# Mutating a minibinder against an SRPBCC domain protein

The target is an SRPBCC domain-containing protein from a Thermoplasmata archaeon.

Target sequence: MMTRTKTRTIRLQIFTQTSPKSAFKAISEPELLKRWLLDGASLSLRRGGSYSFTWVGGPTHAGHVLEFVPGKQITLTWQWPGQEDLLVTRLKLEVEPKNAGTVVRLTHSGFPKQERWVDLYGGSIQGWTYFLMNLKSVLDHGQDLRSQYDW

Starting minibinder: MSEDEEDARLLRAIYDSVANAFERFARKLREKKADIMGDLSISIGIDDDGDVTIDADNLGDFFTALAEFEEQVRERLRRRRR

In silico complex, binder last:
Amino acid sequence: MMTRTKTRTIRLQIFTQTSPKSAFKAISEPELLKRWLLDGASLSLRRGGSYSFTWVGGPTHAGHVLEFVPGKQITLTWQWPGQEDLLVTRLKLEVEPKNAGTVVRLTHSGFPKQERWVDLYGGSIQGWTYFLMNLKSVLDHGQDLRSQYDW
Amino acid sequence: MSEDEEDARLLRAIYDSVANAFERFARKLREKKADIMGDLSISIGIDDDGDVTIDADNLGDFFTALAEFEEQVRERLRRRRR
């Protein structure tokens, strides 16, 4: 649905010394997603494919792949349990070669500007910032800095 | 609440969220005694549409990024008051 008001977007990026191929695997393969982001993951990596991302003691986010460009980017619907009828956002993860490594970009868009959604927007910034910094640590140093069941 | 007050609350909430993320990550680094602080830098900003941008290339700029973000929040609040 085309919105008639502007929405808010979260735009984050990190640089990693790893190759674009390795970085893309880390954002698109369930076993690698579990190394830095998730406790449980399933993902059918194709347009229209389903996904389910789980944190123990936390939410399960489920949805669909909106876009997939092999080796470059994946875009997912992103909905919150119990609020699926109220808000559907879009989460894009992409890789871009830079120097001898890779930029990983996260774009999370579609947050309404109304006051009731401010805390969800801020909480999403907090979560993605934490996890992307962990992604860099895992990719560059093999070091997962999360506590058990961290979210 | 006026529109300017709502915008100020939003920008403060964004600042607090980013600061909380950095504090959480910094605590993990100390707990693990990890030496990756010099390998990450953080660039945080607010674009003309009010969207937060965060860019992490090398953690050595960690606290500088927070200070620069705080200044950008203050500047945006000044522009909103006009």
């Amino acid at each position: 649905m085309m919105t008639r008001t502007k929405t808010r977007t979260i735009r984050l990026q990190i640089f990693t010394q790893t190759s674009p191929k390795s970085a893309f695997k880390a954002i698109s393969e369930p076993e690698l997603l579990k190394r830095w982001l998730l406790d449980g993951a399933s993902l059918s990596l194709r347009r229209g494919g389903s996904y389910s991302f789980t944190w123990v003691g936390g939410p399960t986010h489920a949805g669909h792949v909106l876009e997939f460009v092999p080796g470059k980017q994946i875009t997912l619907t992103w909905q919150w349990p119990g609020q699926e009828d109220l808000l559907v956002t879009r989460l894009k993860l992409e890789v871009e070669p830079k120097n001898a490594g890779t930029v990983v970009r996260l774009t999370h868009s579609g947050f309404p500007k109304q006051e009731r959604w401010v805390d969800l927007y801020g909480g999403s910034i907090q979560g993605w910032t934490y996890f992307l910094m962990n992604l860099k640590s895992v990719l560059d140093h093999g070091q997962d800095l999360r506590s058990q069941y961290d979210w | 609440m006026s529109e300017d007050e709502e915008d100020a609350r939003l920008l403060r909430a964004i600042y607090d969220s980013v600061a909380n993320a950095f504090e959480r990550f910094a605590r993990k680094l100390r707990e693990k005694k990890a030496d990756i602080m010099g390998d990450l830098s953080i660039s945080i900003g607010i674009d003309d549409d009010g969207d937060v941008t965060i860019d992490a290339d090398n953690l050595g700029d960690f606290f500088t990024a927070l200070a620069e973000f705080e200044e950008q929040v203050r500047e945006r609040l000044r522009r909103r008051r006009r």

All structures and binding outcomes here are computer predictions, and none has been measured.

## Step 1: S17V and D49E

With S17V and D49E, the binder ranks about the same as the starting design. S17V trades a hydroxyl in its first helix for a branched, nonpolar group, while D49E lengthens an acidic side chain in its first strand. Neither design settles into a reliable position on the target, so there are no contacts to compare. The starting design remains the current lead.

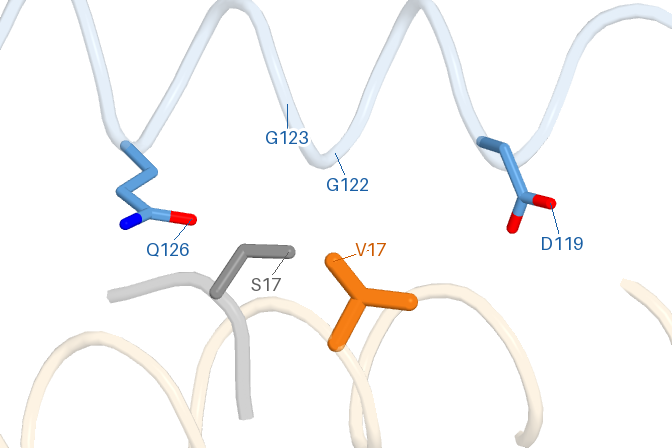
S17V, with the old side chain in gray, the new one in orange, and target residues D119, G122, G123 and Q126 in blue. Each close-up shows one of several predicted models, with close polar atoms joined by dashes; some don't hold up in repeat predictions, and the text doesn't count them.

## Step 2: D57Y

The predicted effect of D57Y is negative. A small acid in a binder loop becomes a large aromatic residue. Tyrosine can bury a broad surface, but the binder's placement is uncertain both before and after, and contacts cannot explain the drop. D57 stays.

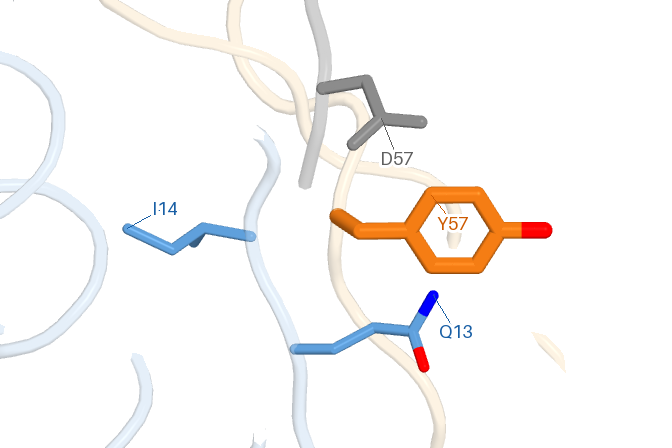
D57Y in an overlay of the two designs, near target residues Q13 and I14.

## Step 3: L40R and D51L

Together, L40R and D51L rank worse than the current lead. Both sit in binder loops, where one swaps a hydrophobic side chain for a positive charge and the other swaps an acid for a hydrophobic group. No dependable complex emerges, and either mutation could be responsible. Both are dropped.

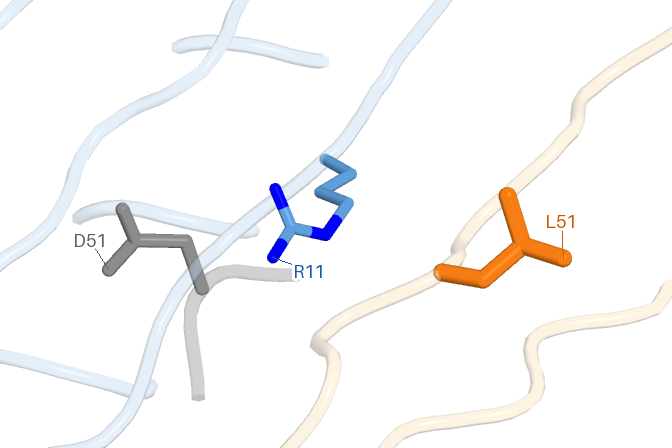
D51L in an overlay of the two designs, beside target R11.

## Step 4: I36D

I36D brings a predicted loss. Aspartate in the binder's second helix removes nonpolar bulk and is less suited to a helix than isoleucine. Either change might matter, though the binding mode is too uncertain to tell. The isoleucine is kept.

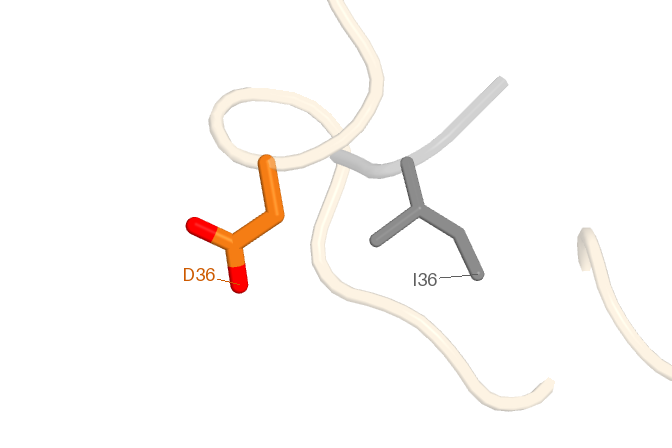
I36D in an overlay of the two designs, with no target residue close enough to draw.

## Step 5: I14L

The binder ranks worse with I14L. This mutation in the first helix preserves size and hydrophobicity, moving only the branch point of the side chain. With neither version reliably docked, the cost has no visible explanation, and the current lead is unchanged.

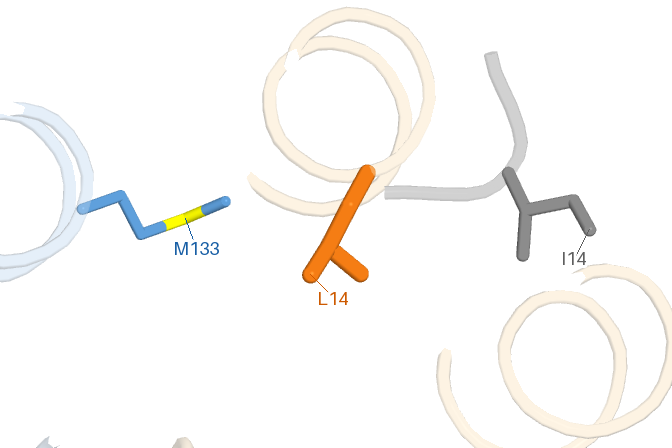
I14L in an overlay of the two designs, near target M133.

## Step 6: F22R

For F22R, the predicted effect is negative. An aromatic ring in the binder's first helix gives way to a flexible, charged chain. Arginine is hard to bury without an acidic partner, which may be the problem, but there is no trustworthy interface in which to check. F22 is retained.

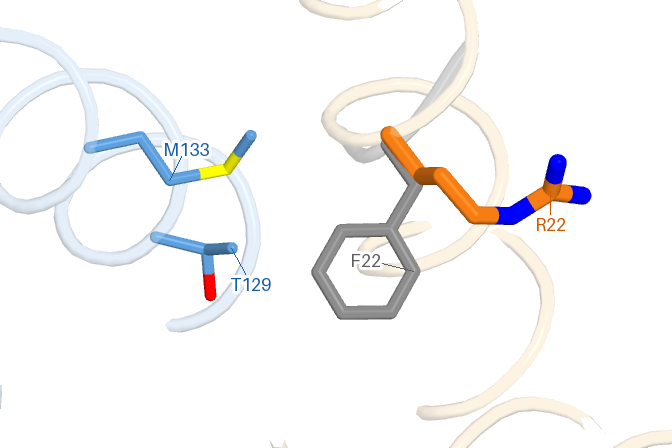
F22R, shown with target residues T129 and M133.

## Step 7: R9A and I14W

Combining R9A with I14W gives a predicted loss. The binder's first helix gives up a positive charge and takes on a bulky indole ring. Both replacements of binder I14 have now ranked worse, although R9A could account for this result. The docking remains unresolved, and the starting design is still the current lead.

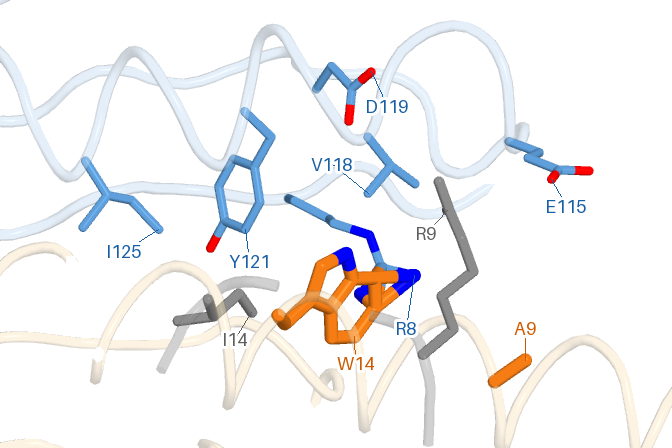
R9A and I14W, with target residues R8, E115, V118, D119, Y121 and I125.

## Step 8: D48V and N58D

D48V and N58D produce a large predicted gain. The binder now takes a well-defined position on the target, yet neither V48, in its first strand, nor D58, in a loop, makes a consistent contact there.

The benefit may therefore be indirect. Valine favors strands much more than aspartate does, and it breaks up the binder's acidic run of D47, D48 and D49. That could steady the strand, whose D47 now pairs with the target's backbone. N58D might instead help by changing its loop, and the two mutations are never tested apart. Both are carried forward in the new current lead.

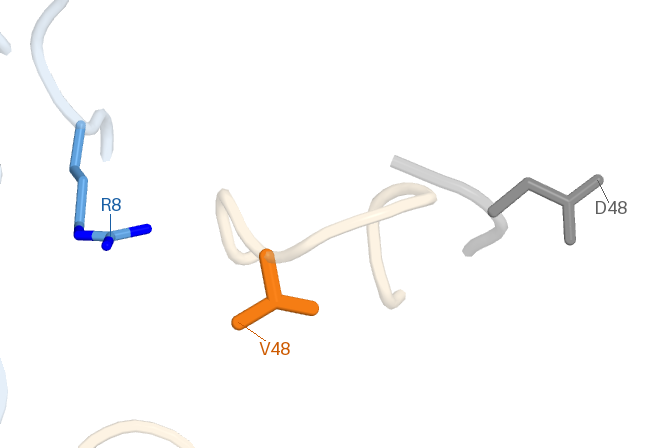
D48V in an overlay of the two designs, next to target R8.

## Step 9: L10E

L10E ranks far worse than the current lead. In the binder's first helix, L10 rests against target R8, V118 and Y121. With glutamate there, the binder no longer has a reliable placement.

An acid near an arginine might look attractive, but the valine, the tyrosine ring and the arginine's hydrocarbon stem all offer nonpolar surface. The likely cost is forcing a charge into a patch better suited to leucine. L10 stays.

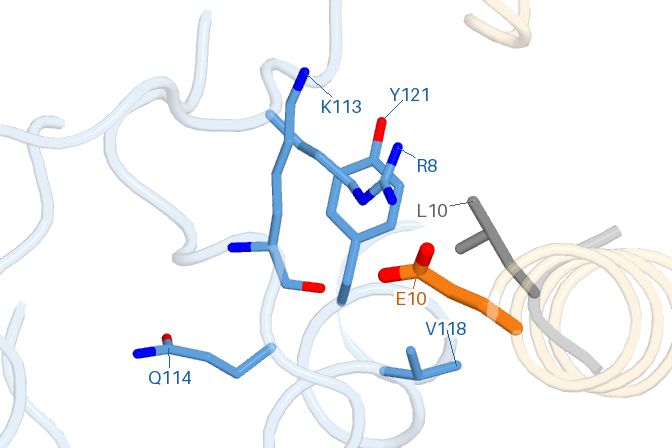
L10E overlaid on the earlier pose, with target residues R8, K113, Q114, V118 and Y121.

## Step 10: I36G and L40I

A large predicted loss follows I36G and L40I. Binder I36, in the second helix, lies against target S137 and H141, while L40, in a loop, touches target M133. The variant has no dependable pose.

Glycine removes the side chain at 36 and tends to loosen a helix. Isoleucine at 40 is still hydrophobic, but branches closer to the backbone and may fit the methionine less well. Their shares of the loss are unknown, and neither is kept.

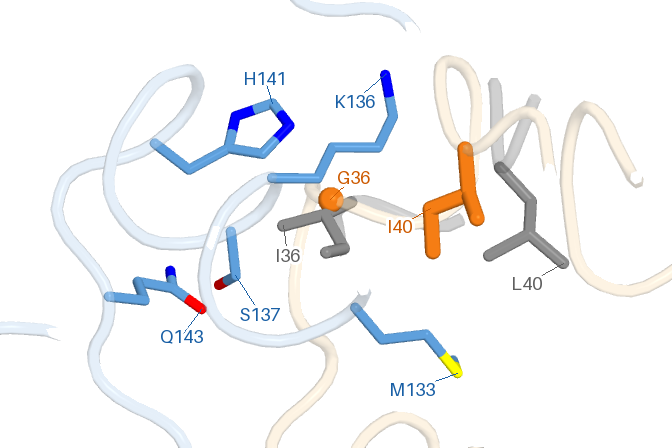
I36G and L40I, with target residues M133, K136, S137, H141 and Q143.

## Step 11: R24G and D47S

The predicted effect of R24G with D47S is strongly negative. Binder R24 reaches from the first helix to lie against target Y130 and form a salt bridge with D150. Binder D47, in the first strand, makes a backbone hydrogen bond with target T9 and a salt bridge with R11.

Serine could still make the backbone bond, but neither replacement carries a charge. Removing two ion pairs at once plausibly explains why the placement becomes uncertain. The current lead stands.

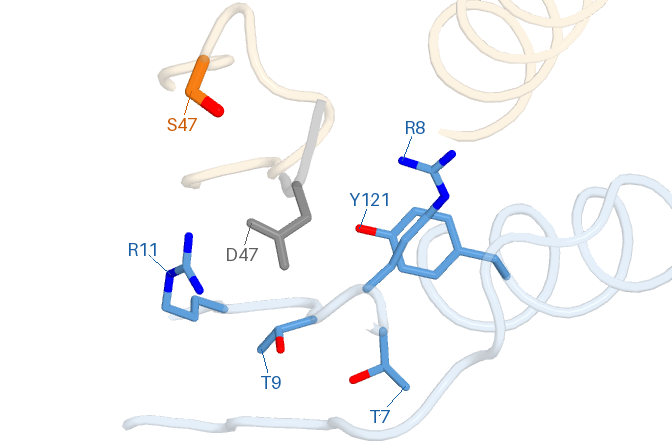
D47S overlaid on the earlier pose, with target residues T7, R8, T9, R11 and Y121.

## Step 12: R9F and F25I

With R9F and F25I, both in the first helix, the design ranks far worse. Binder R9 touches target E115 and V118 and forms salt bridges with E115 and D119. Binder F25 nestles against target Y130, M133 and L145.

Phenylalanine cannot pair with the two acids, and isoleucine has less reach than a ring across the hydrophobic patch. Either could be why the defined pose disappears. Both mutations are discarded.

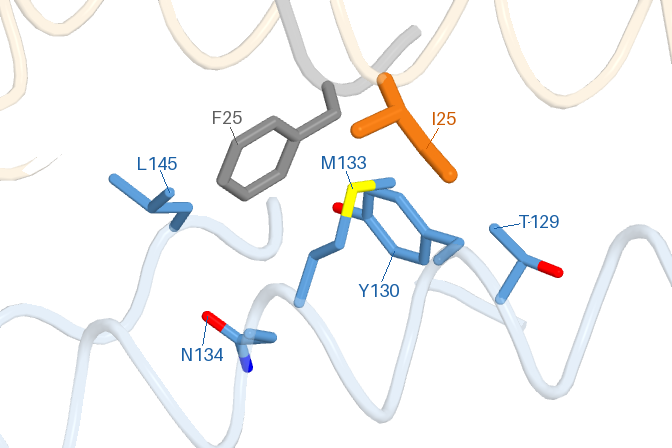
F25I overlaid on the earlier pose, with target residues T129, Y130, M133, N134 and L145.

## Step 13: R24D

On its own, R24D causes a large predicted loss, and the binder's position again becomes unreliable. The arginine it removes is the one that meets target Y130 and D150. Aspartate is probably too short to cover the tyrosine, and it brings a negative charge toward another acid.

This single mutation shows that position 24 matters in the current lead. A need for a long, positive side chain would also fit the R24G result, although D47S clouds that comparison. R24 is kept.

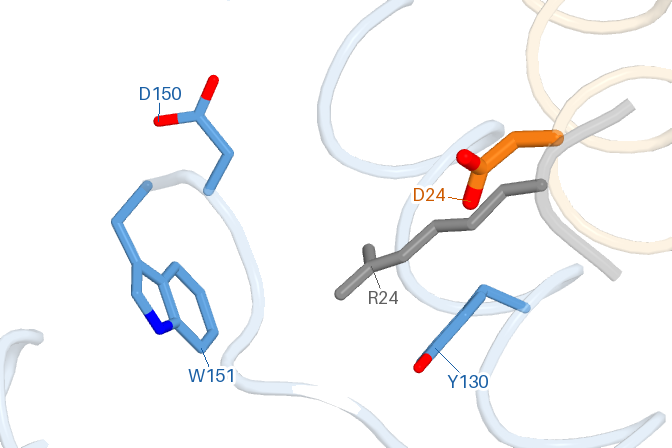
R24D, shown with target residues Y130, D150 and W151.

## Step 14: S17T and K28I

S17T and K28I together have a strongly negative predicted effect. Both are in the binder's first helix. S17 sits close against target G122, I125 and Q126 and hydrogen bonds to the backbone of G122. K28 makes a hydrogen bond with target S147 and a salt bridge with D150.

Threonine keeps the hydroxyl, but its extra methyl may crowd a tight spot, and isoleucine can make neither of the lysine's polar contacts. S17V made little difference alongside D49E, but that design had no defined pose to lose. This variant does lose its pose and is set aside.

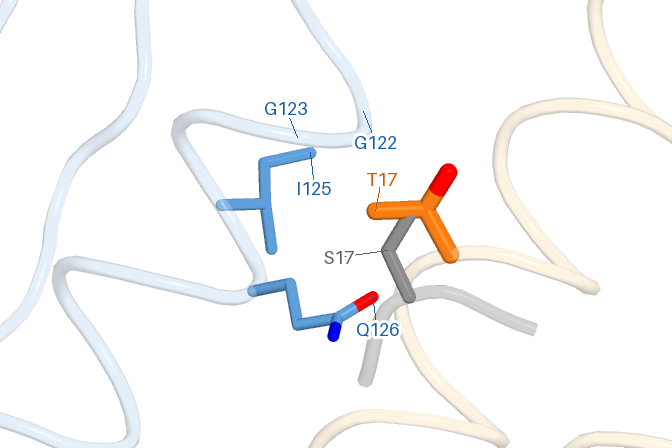
S17T overlaid on the earlier pose, with target residues G122, G123, I125 and Q126.

## Step 15: I44V and D47N

The pair I44V and D47N ranks far worse, leaving no reliable complex. In the binder's first strand, valine shortens the side chain that meets target L12. Asparagine keeps the shape of D47 and could preserve its backbone bond to target T9, but lacks the charge for a salt bridge with R11.

Both variants that neutralize position 47 fare badly, which suggests the charge matters, though each carries a second mutation. The current lead keeps I44 and D47.

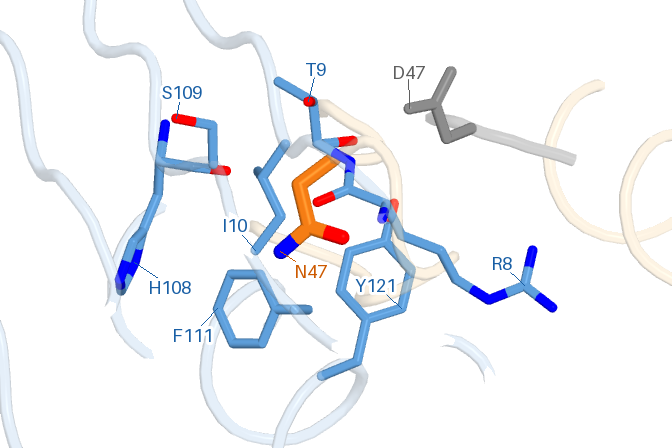
D47N overlaid on the earlier pose, with target residues R8, T9, I10, H108, S109, F111 and Y121.

## Step 16: I36N and I46T

I36N with I46T gives a large predicted loss. Binder I36, in the second helix, contacts target S137 and H141, whereas I46, in the first strand, only grazes T9, Y121 and I125. Both become more polar, and the docking turns uncertain.

Aspartate, glycine and asparagine at position 36 have all appeared in worse-ranking designs, consistent with a need for hydrophobic bulk or helix stability. I46T could also contribute, perhaps by weakening the binder's own core. Neither mutation is carried forward.

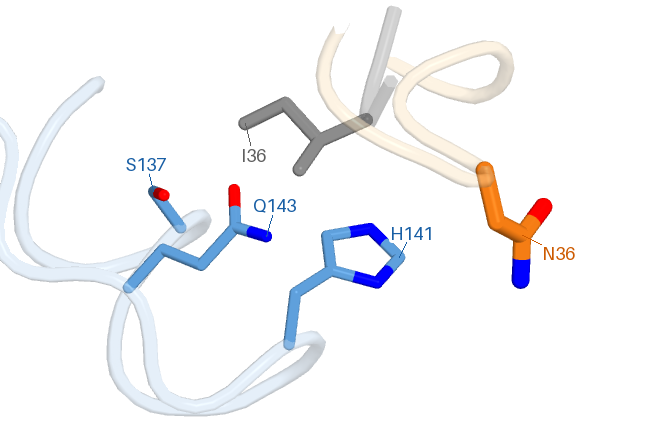
I36N, shown with target residues S137, H141 and Q143.

## Step 17: G50E

G50E delivers a large predicted gain. Glycine in this binder loop has no lasting contact with the target. Glutamate reaches target K6, lying against it and forming a salt bridge, which may anchor the loop just beyond the paired strand.

The pose also shifts. Binder L10 gains a contact with target E115, and binder I14 now meets R8 and V118. Binder M1 and R9 stop packing against E115, and R9 loses its salt bridge with D119 while keeping the one with E115. The gain may reflect this reseating as well as the new ion pair. G50E joins the current lead.

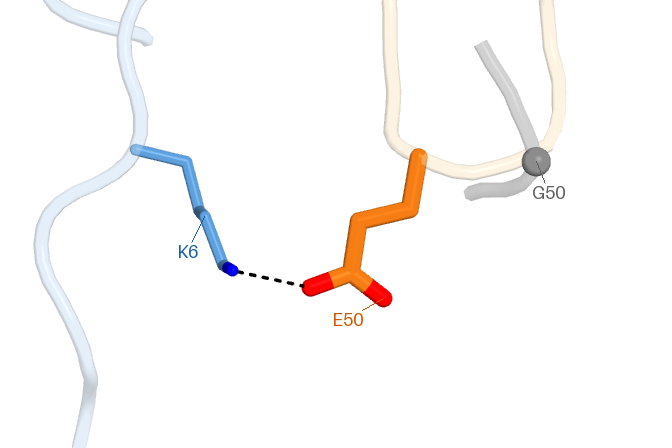
G50E in an overlay of the two designs, beside target K6.

## The design with D48V, G50E and N58D

The best design overall carries D48V, G50E and N58D. It ranks far better than the start and has a confidently predicted interface.

Final sequence: MSEDEEDARLLRAIYDSVANAFERFARKLREKKADIMGDLSISIGIDVDEDVTIDADDLGDFFTALAEFEEQVRERLRRRRR

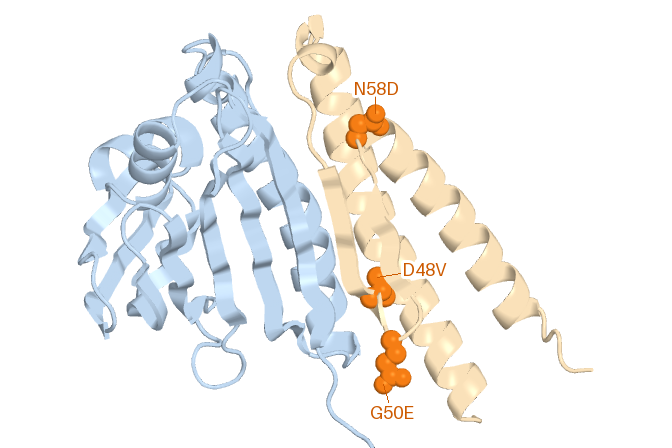
The final complex, with the target in pale blue, the binder in pale orange and the mutated side chains as orange spheres.

## What this target wants from a binder

The predictions favor a strand that pairs with the target's own. Binder S43, G45 and D47 make backbone hydrogen bonds with target Q13, R11 and T9, and the backbone of V48 bonds to R8. Acids suit the basic residues nearby: binder E50 pairs with K6, D49 with K113, and D47 and D55 with R11.

Along the target's helices, the models favor mostly hydrophobic side chains. Binder I14 covers target R8, V118 and Y121, with L10 nearby against E115. Binder F22 meets I125, Q126 and T129, and F25 meets Q126, Y130, M133 and W151. Binder M37, L40 and I42 gather around target M133, while I42 and I44 cover L12. Small residues fit where the helices come close, with binder A13 against V118, A21 against Q126, and S17 hydrogen bonding to V118 and D119.

Basic residues suit the ends of this surface, where binder R9 pairs with target E115, and K28 and K32 lie against target residues 149 to 151. R24 and I36 also look worth keeping, though neither is among the final pose's contacts.

The clearest things to avoid are acids at binder positions 10 and 24, each a large predicted loss on its own. With less certainty, since the evidence comes mostly from paired mutations, the predictions also disfavor neutralizing D47, shrinking F25 or making position 36 small or polar.